The target was odorant-binding protein 56e from mosquitoes (Culicidae).

Target sequence: MNRLQVALFLTVFVLAHVQADEASDKEQAKEQAKQMLRSMTQKCKEAEGASDDDVEAMIDDVMPESQVQKCFHSCVQQQFGVSDGQKFLQQGFLEIMMMAVGNDEQQQGHAKEVAEECDGVANEDRCQLAVDIMTCVKQGMEKRGMKVDR

Starting minibinder sequence: DLKEEIEELIEELEELYEEYESNSDETVVKFMTKVRKKIKKYAKKHPDDFAAELKAEMKKRKLPEELRDILNFLIHFQSFSDLYFEELEEQLQ

Here is the predicted structure of the unmutated complex.
Amino acid sequence: MNRLQVALFLTVFVLAHVQADEASDKEQAKEQAKQMLRSMTQKCKEAEGASDDDVEAMIDDVMPESQVQKCFHSCVQQQFGVSDGQKFLQQGFLEIMMMAVGNDEQQQGHAKEVAEECDGVANEDRCQLAVDIMTCVKQGMEKRGMKVDR
Amino acid sequence: DLKEEIEELIEELEELYEEYESNSDETVVKFMTKVRKKIKKYAKKHPDDFAAELKAEMKKRKLPEELRDILNFLIHFQSFSDLYFEELEEQLQ
Repeated sequence: MNRLQVALFLTVFVLAHVQADEASDKEQAKEQAKQMLRSMTQKCKEAEGASDDDVEAMIDDVMPESQVQKCFHSCVQQQFGVSDGQKFLQQGFLEIMMMAVGNDEQQQGHAKEVAEECDGVANEDRCQLAVDIMTCVKQGMEKRGMKVDR
Repeated sequence: DLKEEIEELIEELEELYEEYESNSDETVVKFMTKVRKKIKKYAKKHPDDFAAELKAEMKKRKLPEELRDILNFLIHFQSFSDLYFEELEEQLQ
């Protein structure tokens, strides 16, 4: 190989390494997001009497069924600013969604539409409120073909 | 120089965490926004080396677990920091 051919091979090799690093960074970012959720929800886990399995179910986007699971979700929604324990809070929801969708303008517009559609969701039962919010948001996202990997 | 700035950043982040933990009205998202803004300020000065040096310094220190996990998460968004942080900040004002 002459010097030009060696330079071309090295350039391709570097580009292949950069692409592999980006794929690894995406997988690592998902793992770090899950670890962040575990850490940030420990106060809610203890306050509501939730189990480690309840925390993992929330991370895996499993709808709460038991009263303890519903109350745990309500505590987490309040902690993150999605709810005040009485109603859905658009601004907190949007702050989370904008982190998830990044600079995708179409998905940003969809997130704003979902927030507006769920405005007014309220319940005197703070634990059922969490289910009502999740139901409304999931339906709004499904209507728009949104998928947020959280 | 970069090491001094990283140490200064971590001290400021620990202060933000203490304020967050002591203030029952502060939400996680509001706290994360403050942390991201502070990181962005320092990252702009050292775009190539910042994430590696921050990660190295974090390994040396005993940080609150919540702060460490947020920093690890945010480090993976560093490549998009200018676009994501500015866009989110404008929409949430």

All structures and outcomes here were computed, so each change in binding is a prediction and not a measurement.

Round 1 made F73A+H76Y+Q91L in the starting binder, and the predicted effect was negative. Two substitutions on helix 4 removed one aromatic ring and enlarged another, while the third made a helix 5 position hydrophobic. Neither sequence could be placed reliably on the target, so no contacts explained the decline. The starting design remained the template.

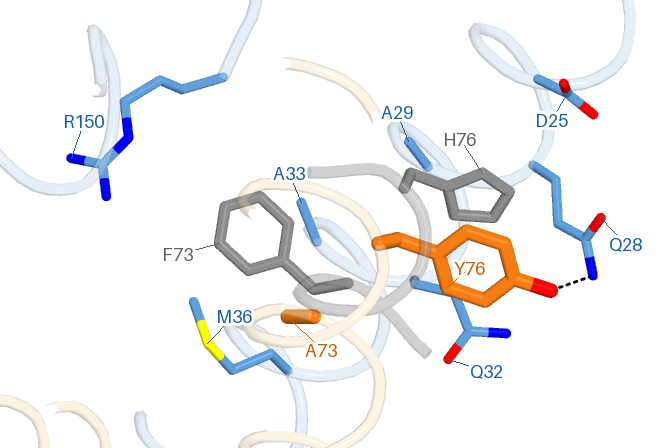
H76Y and F73A with target residues including D25, A29, Q32 and M36, showing old side chains in gray, new ones in orange and the target's residues in blue. The close-ups each come from a single predicted structure, whose polar contacts are dashed; the discussion ignores those that don't recur across predictions.

Round 2 tried V28S+F80K, with a strongly positive predicted effect. The binder now had a credible placement. S28, on helix 2, lay against target F80 and formed both a backbone-to-backbone hydrogen bond and a further hydrogen bond with target Q79. A small polar side chain plausibly suited such a close approach. Binder K80, on helix 4, made no lasting contact, although its contribution could not be separated from the serine's. This variant became the template.

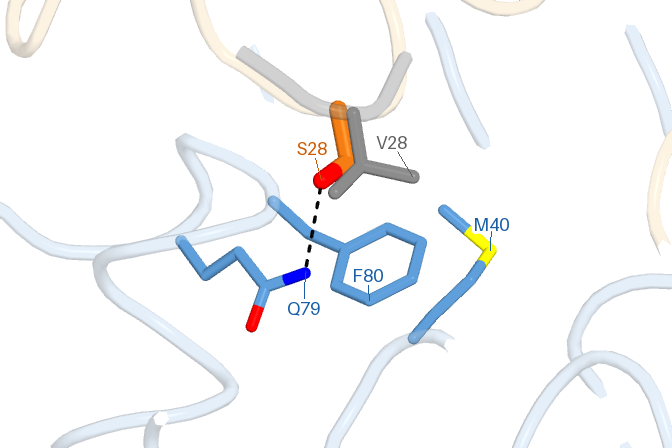
V28S with target M40, Q79 and F80.

In round 3, H76D+S81F had a strongly negative predicted effect. Binder H76 had rested against target A29, and the aspartate exchanged that contact for a hydrogen bond to target Q32. Losing the ring and putting a negative charge near target D25 may have outweighed the new bond. Binder position 81 had no stable contact as either residue, and the template was kept.

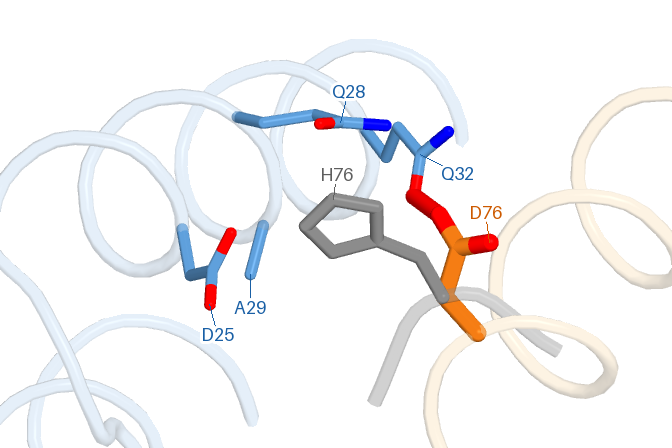
H76D with target D25, Q28, A29 and Q32.

Round 4 introduced V29I+F77E+F85Y, and the predicted effect was positive. On binder helix 2, V29 had touched target E95 and I96. With the binder somewhat repositioned, isoleucine kept those neighbours and also reached target F80 and M99, suggesting that its extra carbon filled this largely hydrophobic patch better. Binder positions 77 and 85 stayed out of the interface, but indirect effects were possible. All three substitutions entered the template.

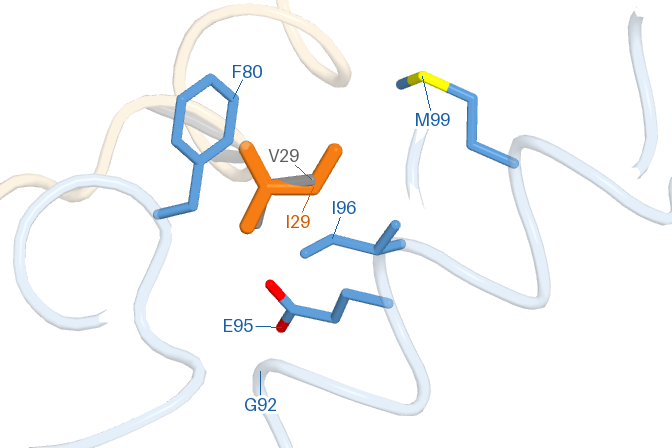
V29I with target F80, E95, I96 and M99.

For E7L+M32L+F73P in round 5, the predicted effect was positive. Binder L32 kept the methionine's contacts with target M40 and M99 but gave up M36. On helix 4, P73 sat against target Q32 and M36, where phenylalanine had met A33 and M36. Binder position 7, on helix 1, remained uninvolved.

The binder also settled differently. Its H76 gained hydrogen bonds to target D25, including the backbone, while its D69 lost a hydrogen bond to target Q35 and contact with M36. Compact proline may have let helix 4 seat more favorably, though no substitution was tested alone. All three were carried into the template.

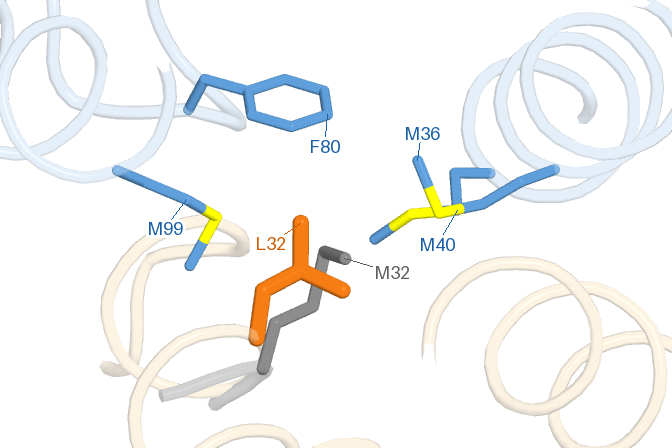
M32L with target M36, M40, F80 and M99.

Round 6 tested T27I+E66Y+E89D, whose predicted effect was strongly negative. In the template, loop residue T27 lay against target F80 and G81, E66 on helix 4 met target S39 and M40, and E89 on helix 5 had no regular partner. The variant could not be docked convincingly and was dropped. Extra bulk at either contact position might have been responsible.

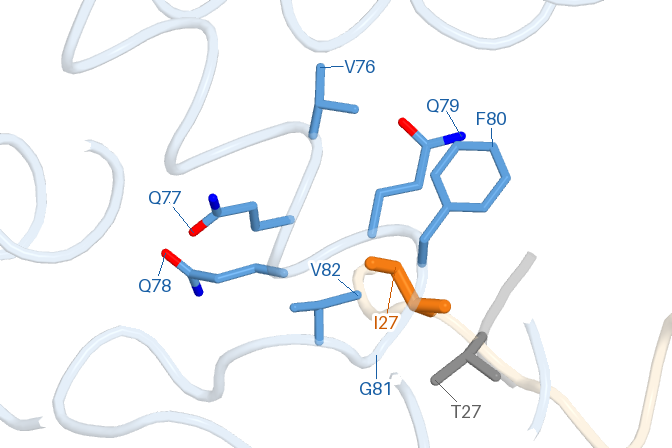
T27I, with the variant overlaid on the earlier design's pose, near target Q79, F80 and G81.

Round 7 combined E66Y+P73R and gave a strongly negative predicted effect. With no dependable placement left, the contacts of binder E66 with target S39 and M40, and of P73 with target Q32 and M36, could no longer be traced. A long, charged arginine may have fitted poorly where proline had tucked against methionine, but the tyrosine was also suspect. The template stood.

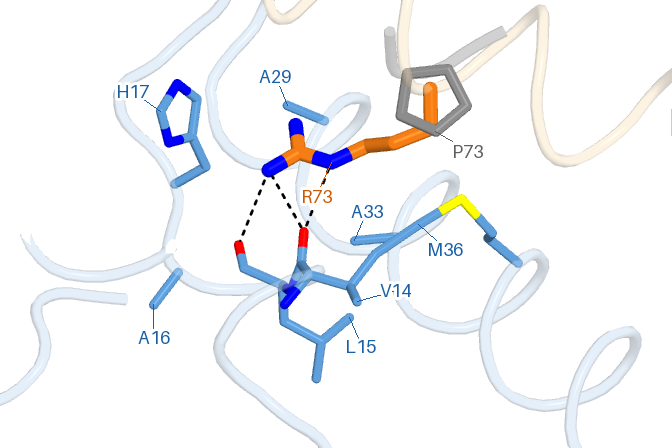
P73R with target residues including A29, A33 and M36.

With L32A+I70D+E89D in round 8, the predicted effect was strongly negative, and the variant was set aside. Binder L32 had covered target M40 and M99, and I70, on helix 4, had covered target M36 and M40. Shrinking one and charging the other probably stripped hydrophobic cover from this methionine cluster, and the model found no trustworthy arrangement. E89D altered a binder position outside the interface.

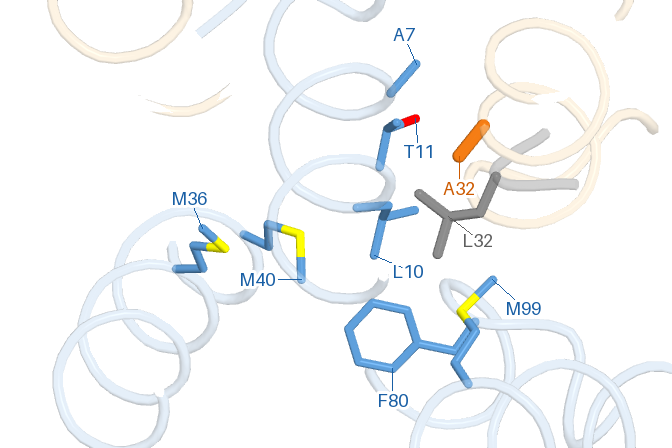
L32A with target residues including M36, M40, F80 and M99.

Round 9 made E66F+P73D+E89K. Its predicted effect was strongly negative, leaving the template in place. The binder's position on the target became uncertain. Phenylalanine put a rigid ring where flexible E66 had met target S39 and M40, and aspartate brought a charge to the site beside target M36. Either could have disturbed helix 4, whereas binder position 89 had no contact to lose.

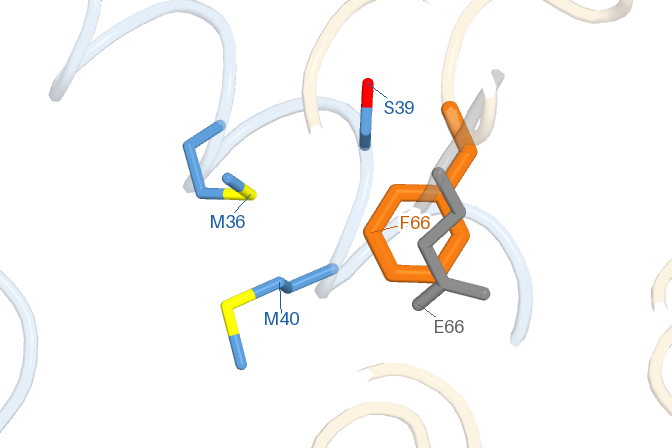
E66F with target M36, S39 and M40.

The substitutions in round 10, S28G+E86K, had a strongly negative predicted effect and were discarded. Binder G28 preserved the backbone hydrogen bond with target Q79 but lost the serine's other hydrogen bond and its snug contact with Q79 and F80. Binder Y20 gained a hydrogen bond to target Q79, E66 lost touch with target M40, and position 86 stayed clear of the target. The backbone bond alone seemed insufficient, and glycine may also have loosened helix 2.

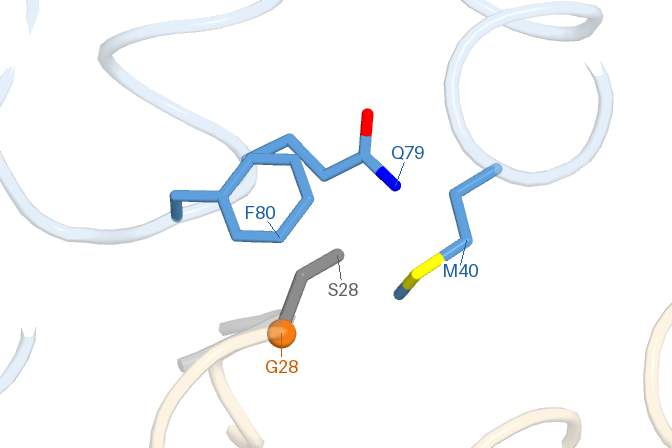
S28G with target M40, Q79 and F80.

Round 11 paired E66Y+P73T, for a strongly negative predicted effect. Binder Y66 still touched target S39 but no longer M40. T73 hydrogen-bonded to the backbone of target Q32 and lay against A33 and M36, yet the binder moved and its H76 lost a hydrogen bond to target D25. The new bond apparently did not repay those losses, and the template was retained.

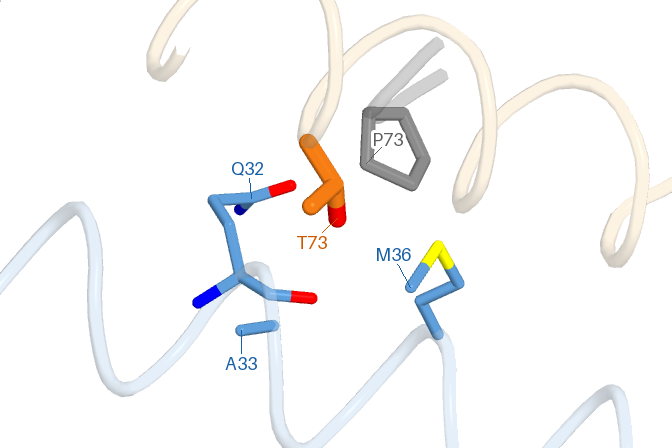
P73T with target Q32, A33 and M36.

In round 12, the predicted effect of S28A+K30E+P73A was negative. Binder A28 kept the backbone bond to target Q79 and the contact with Q79 and F80, but lacked the serine's additional hydrogen bond. A73 met the same target residues as proline, and binder position 30 only grazed target E95 with either charge.

As the binder realigned, its I29 left target F80, its N72 left target Q32, and its H76 lost the bond to the backbone of target D25. Alanines may have preserved enough of the fit to explain the milder decline, but the template did not change.

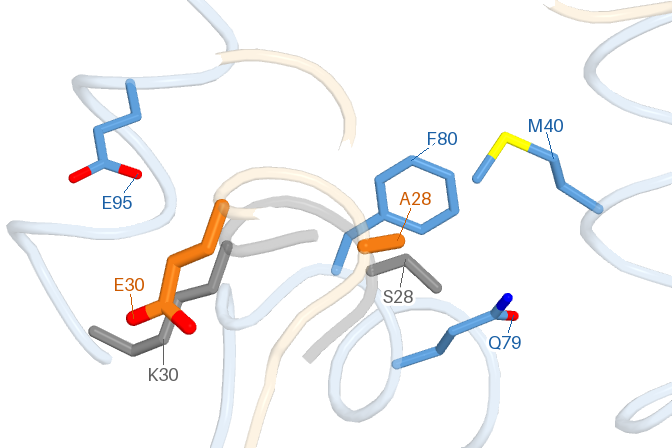
S28A and K30E with target M40, Q79, F80 and E95.

Round 13 tried S28V+I29V+H76F, and the predicted effect was strongly negative. Binder V28 touched target M40, Q79 and F80, but of its hydrogen bonds to Q79 only the backbone one survived. V29 no longer reached target F80 or E95. F76 lay against target D25, Q28 and A29 without the histidine's hydrogen bonds.

In the altered placement, binder L32 and R36 lost target M99, and N72 lost target Q32. Binder L32 gained target M36, while Y20 and D69 gained hydrogen bonds to target Q79 and Q35, respectively. These gains seemed not to replace the polar anchors and the cover over M99, and the variant was not adopted.

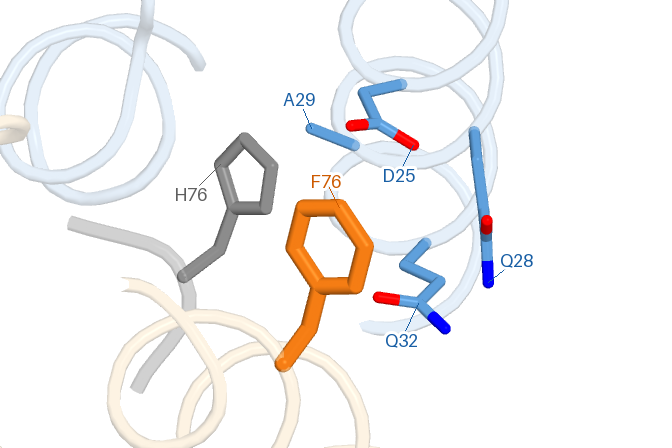
H76F with target D25, Q28, A29 and Q32.

D69T+E89R, in round 14, produced a strongly negative predicted effect. On binder helix 4, D69 had lain against target Q35 and S39 and hydrogen-bonded to S39. Threonine merely touched S39, and as the binder moved, its E66 lost target M40. Binder position 89 made no persistent contact before or after, so loss of the carboxylate at 69 was the likelier cause. The template was kept.

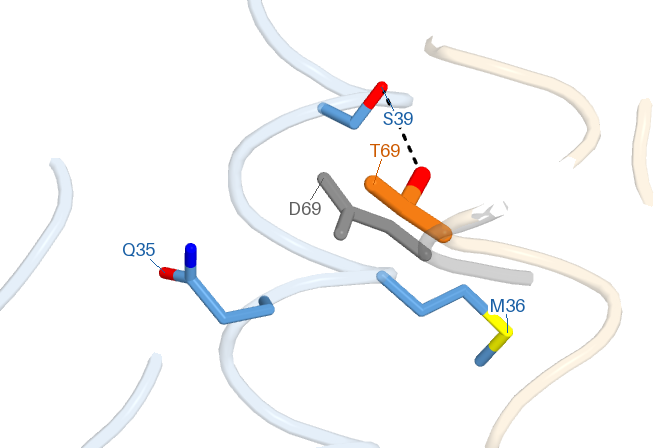
D69T with target Q35, M36 and S39.

Round 15 made S28T+P73L, with a strongly negative predicted effect. No reliable complex emerged to show the former contacts of binder S28 with target Q79 and F80, or of P73 with target Q32 and M36. Threonine retained a hydroxyl but added a branch, and leucine was bulkier than proline, so crowding at either site was possible. The variant was dropped.

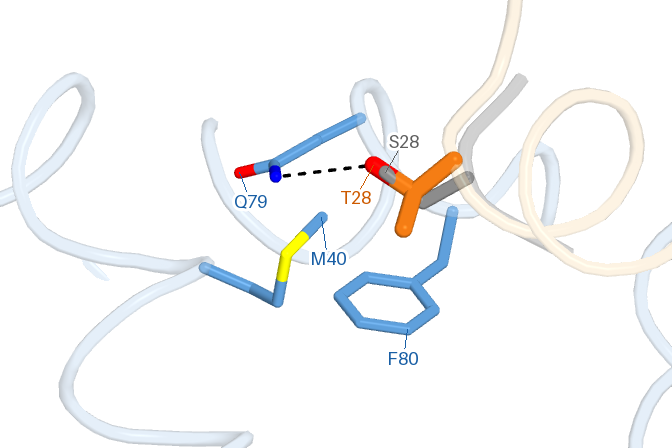
S28T with target M40, Q79 and F80.

The best design overall was the template from round 5, carrying E7L+V28S+V29I+M32L+F73P+F77E+F80K+F85Y. Its predicted binding was far better than that of the start, and its interface was modelled with confidence.

Final sequence: DLKEEILELIEELEELYEEYESNSDETSIKFLTKVRKKIKKYAKKHPDDFAAELKAEMKKRKLPEELRDILNPLIHEQSKSDLYYEELEEQLQ

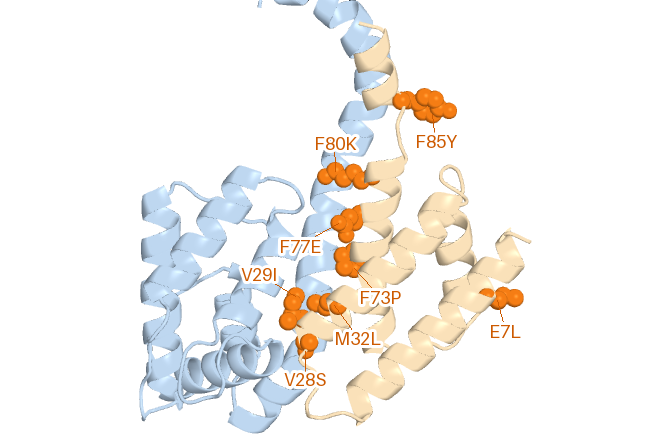
The whole final complex, with the target in pale blue, the binder in pale orange and side chains that differ from the start as orange spheres.

For this target, the predictions favored a hydrophobic centre with polar anchors on either side, supplied mainly by binder helices 2 and 4. At the centre, the aliphatic binder residues I29, L32 and I70 together covered target M36, M40, F80, I96 and M99, supported by T27, R36 and E66. Compact P73 fitted against target Q32 and M36, with binder N72 also meeting Q32. The anchors were a small hydroxyl-bearing serine at binder position 28 for target Q79, aspartate at 69 for target S39, and histidine at 76 for target D25.

The predictions disfavored variants that shrank or charged the hydrophobic centre, placed an aromatic ring at binder position 66, exchanged the proline at 73, or replaced an anchor, even when a new hydrogen bond appeared. Since substitutions always came in groups, these preferences were inferred from combinations and were less certain for any single residue.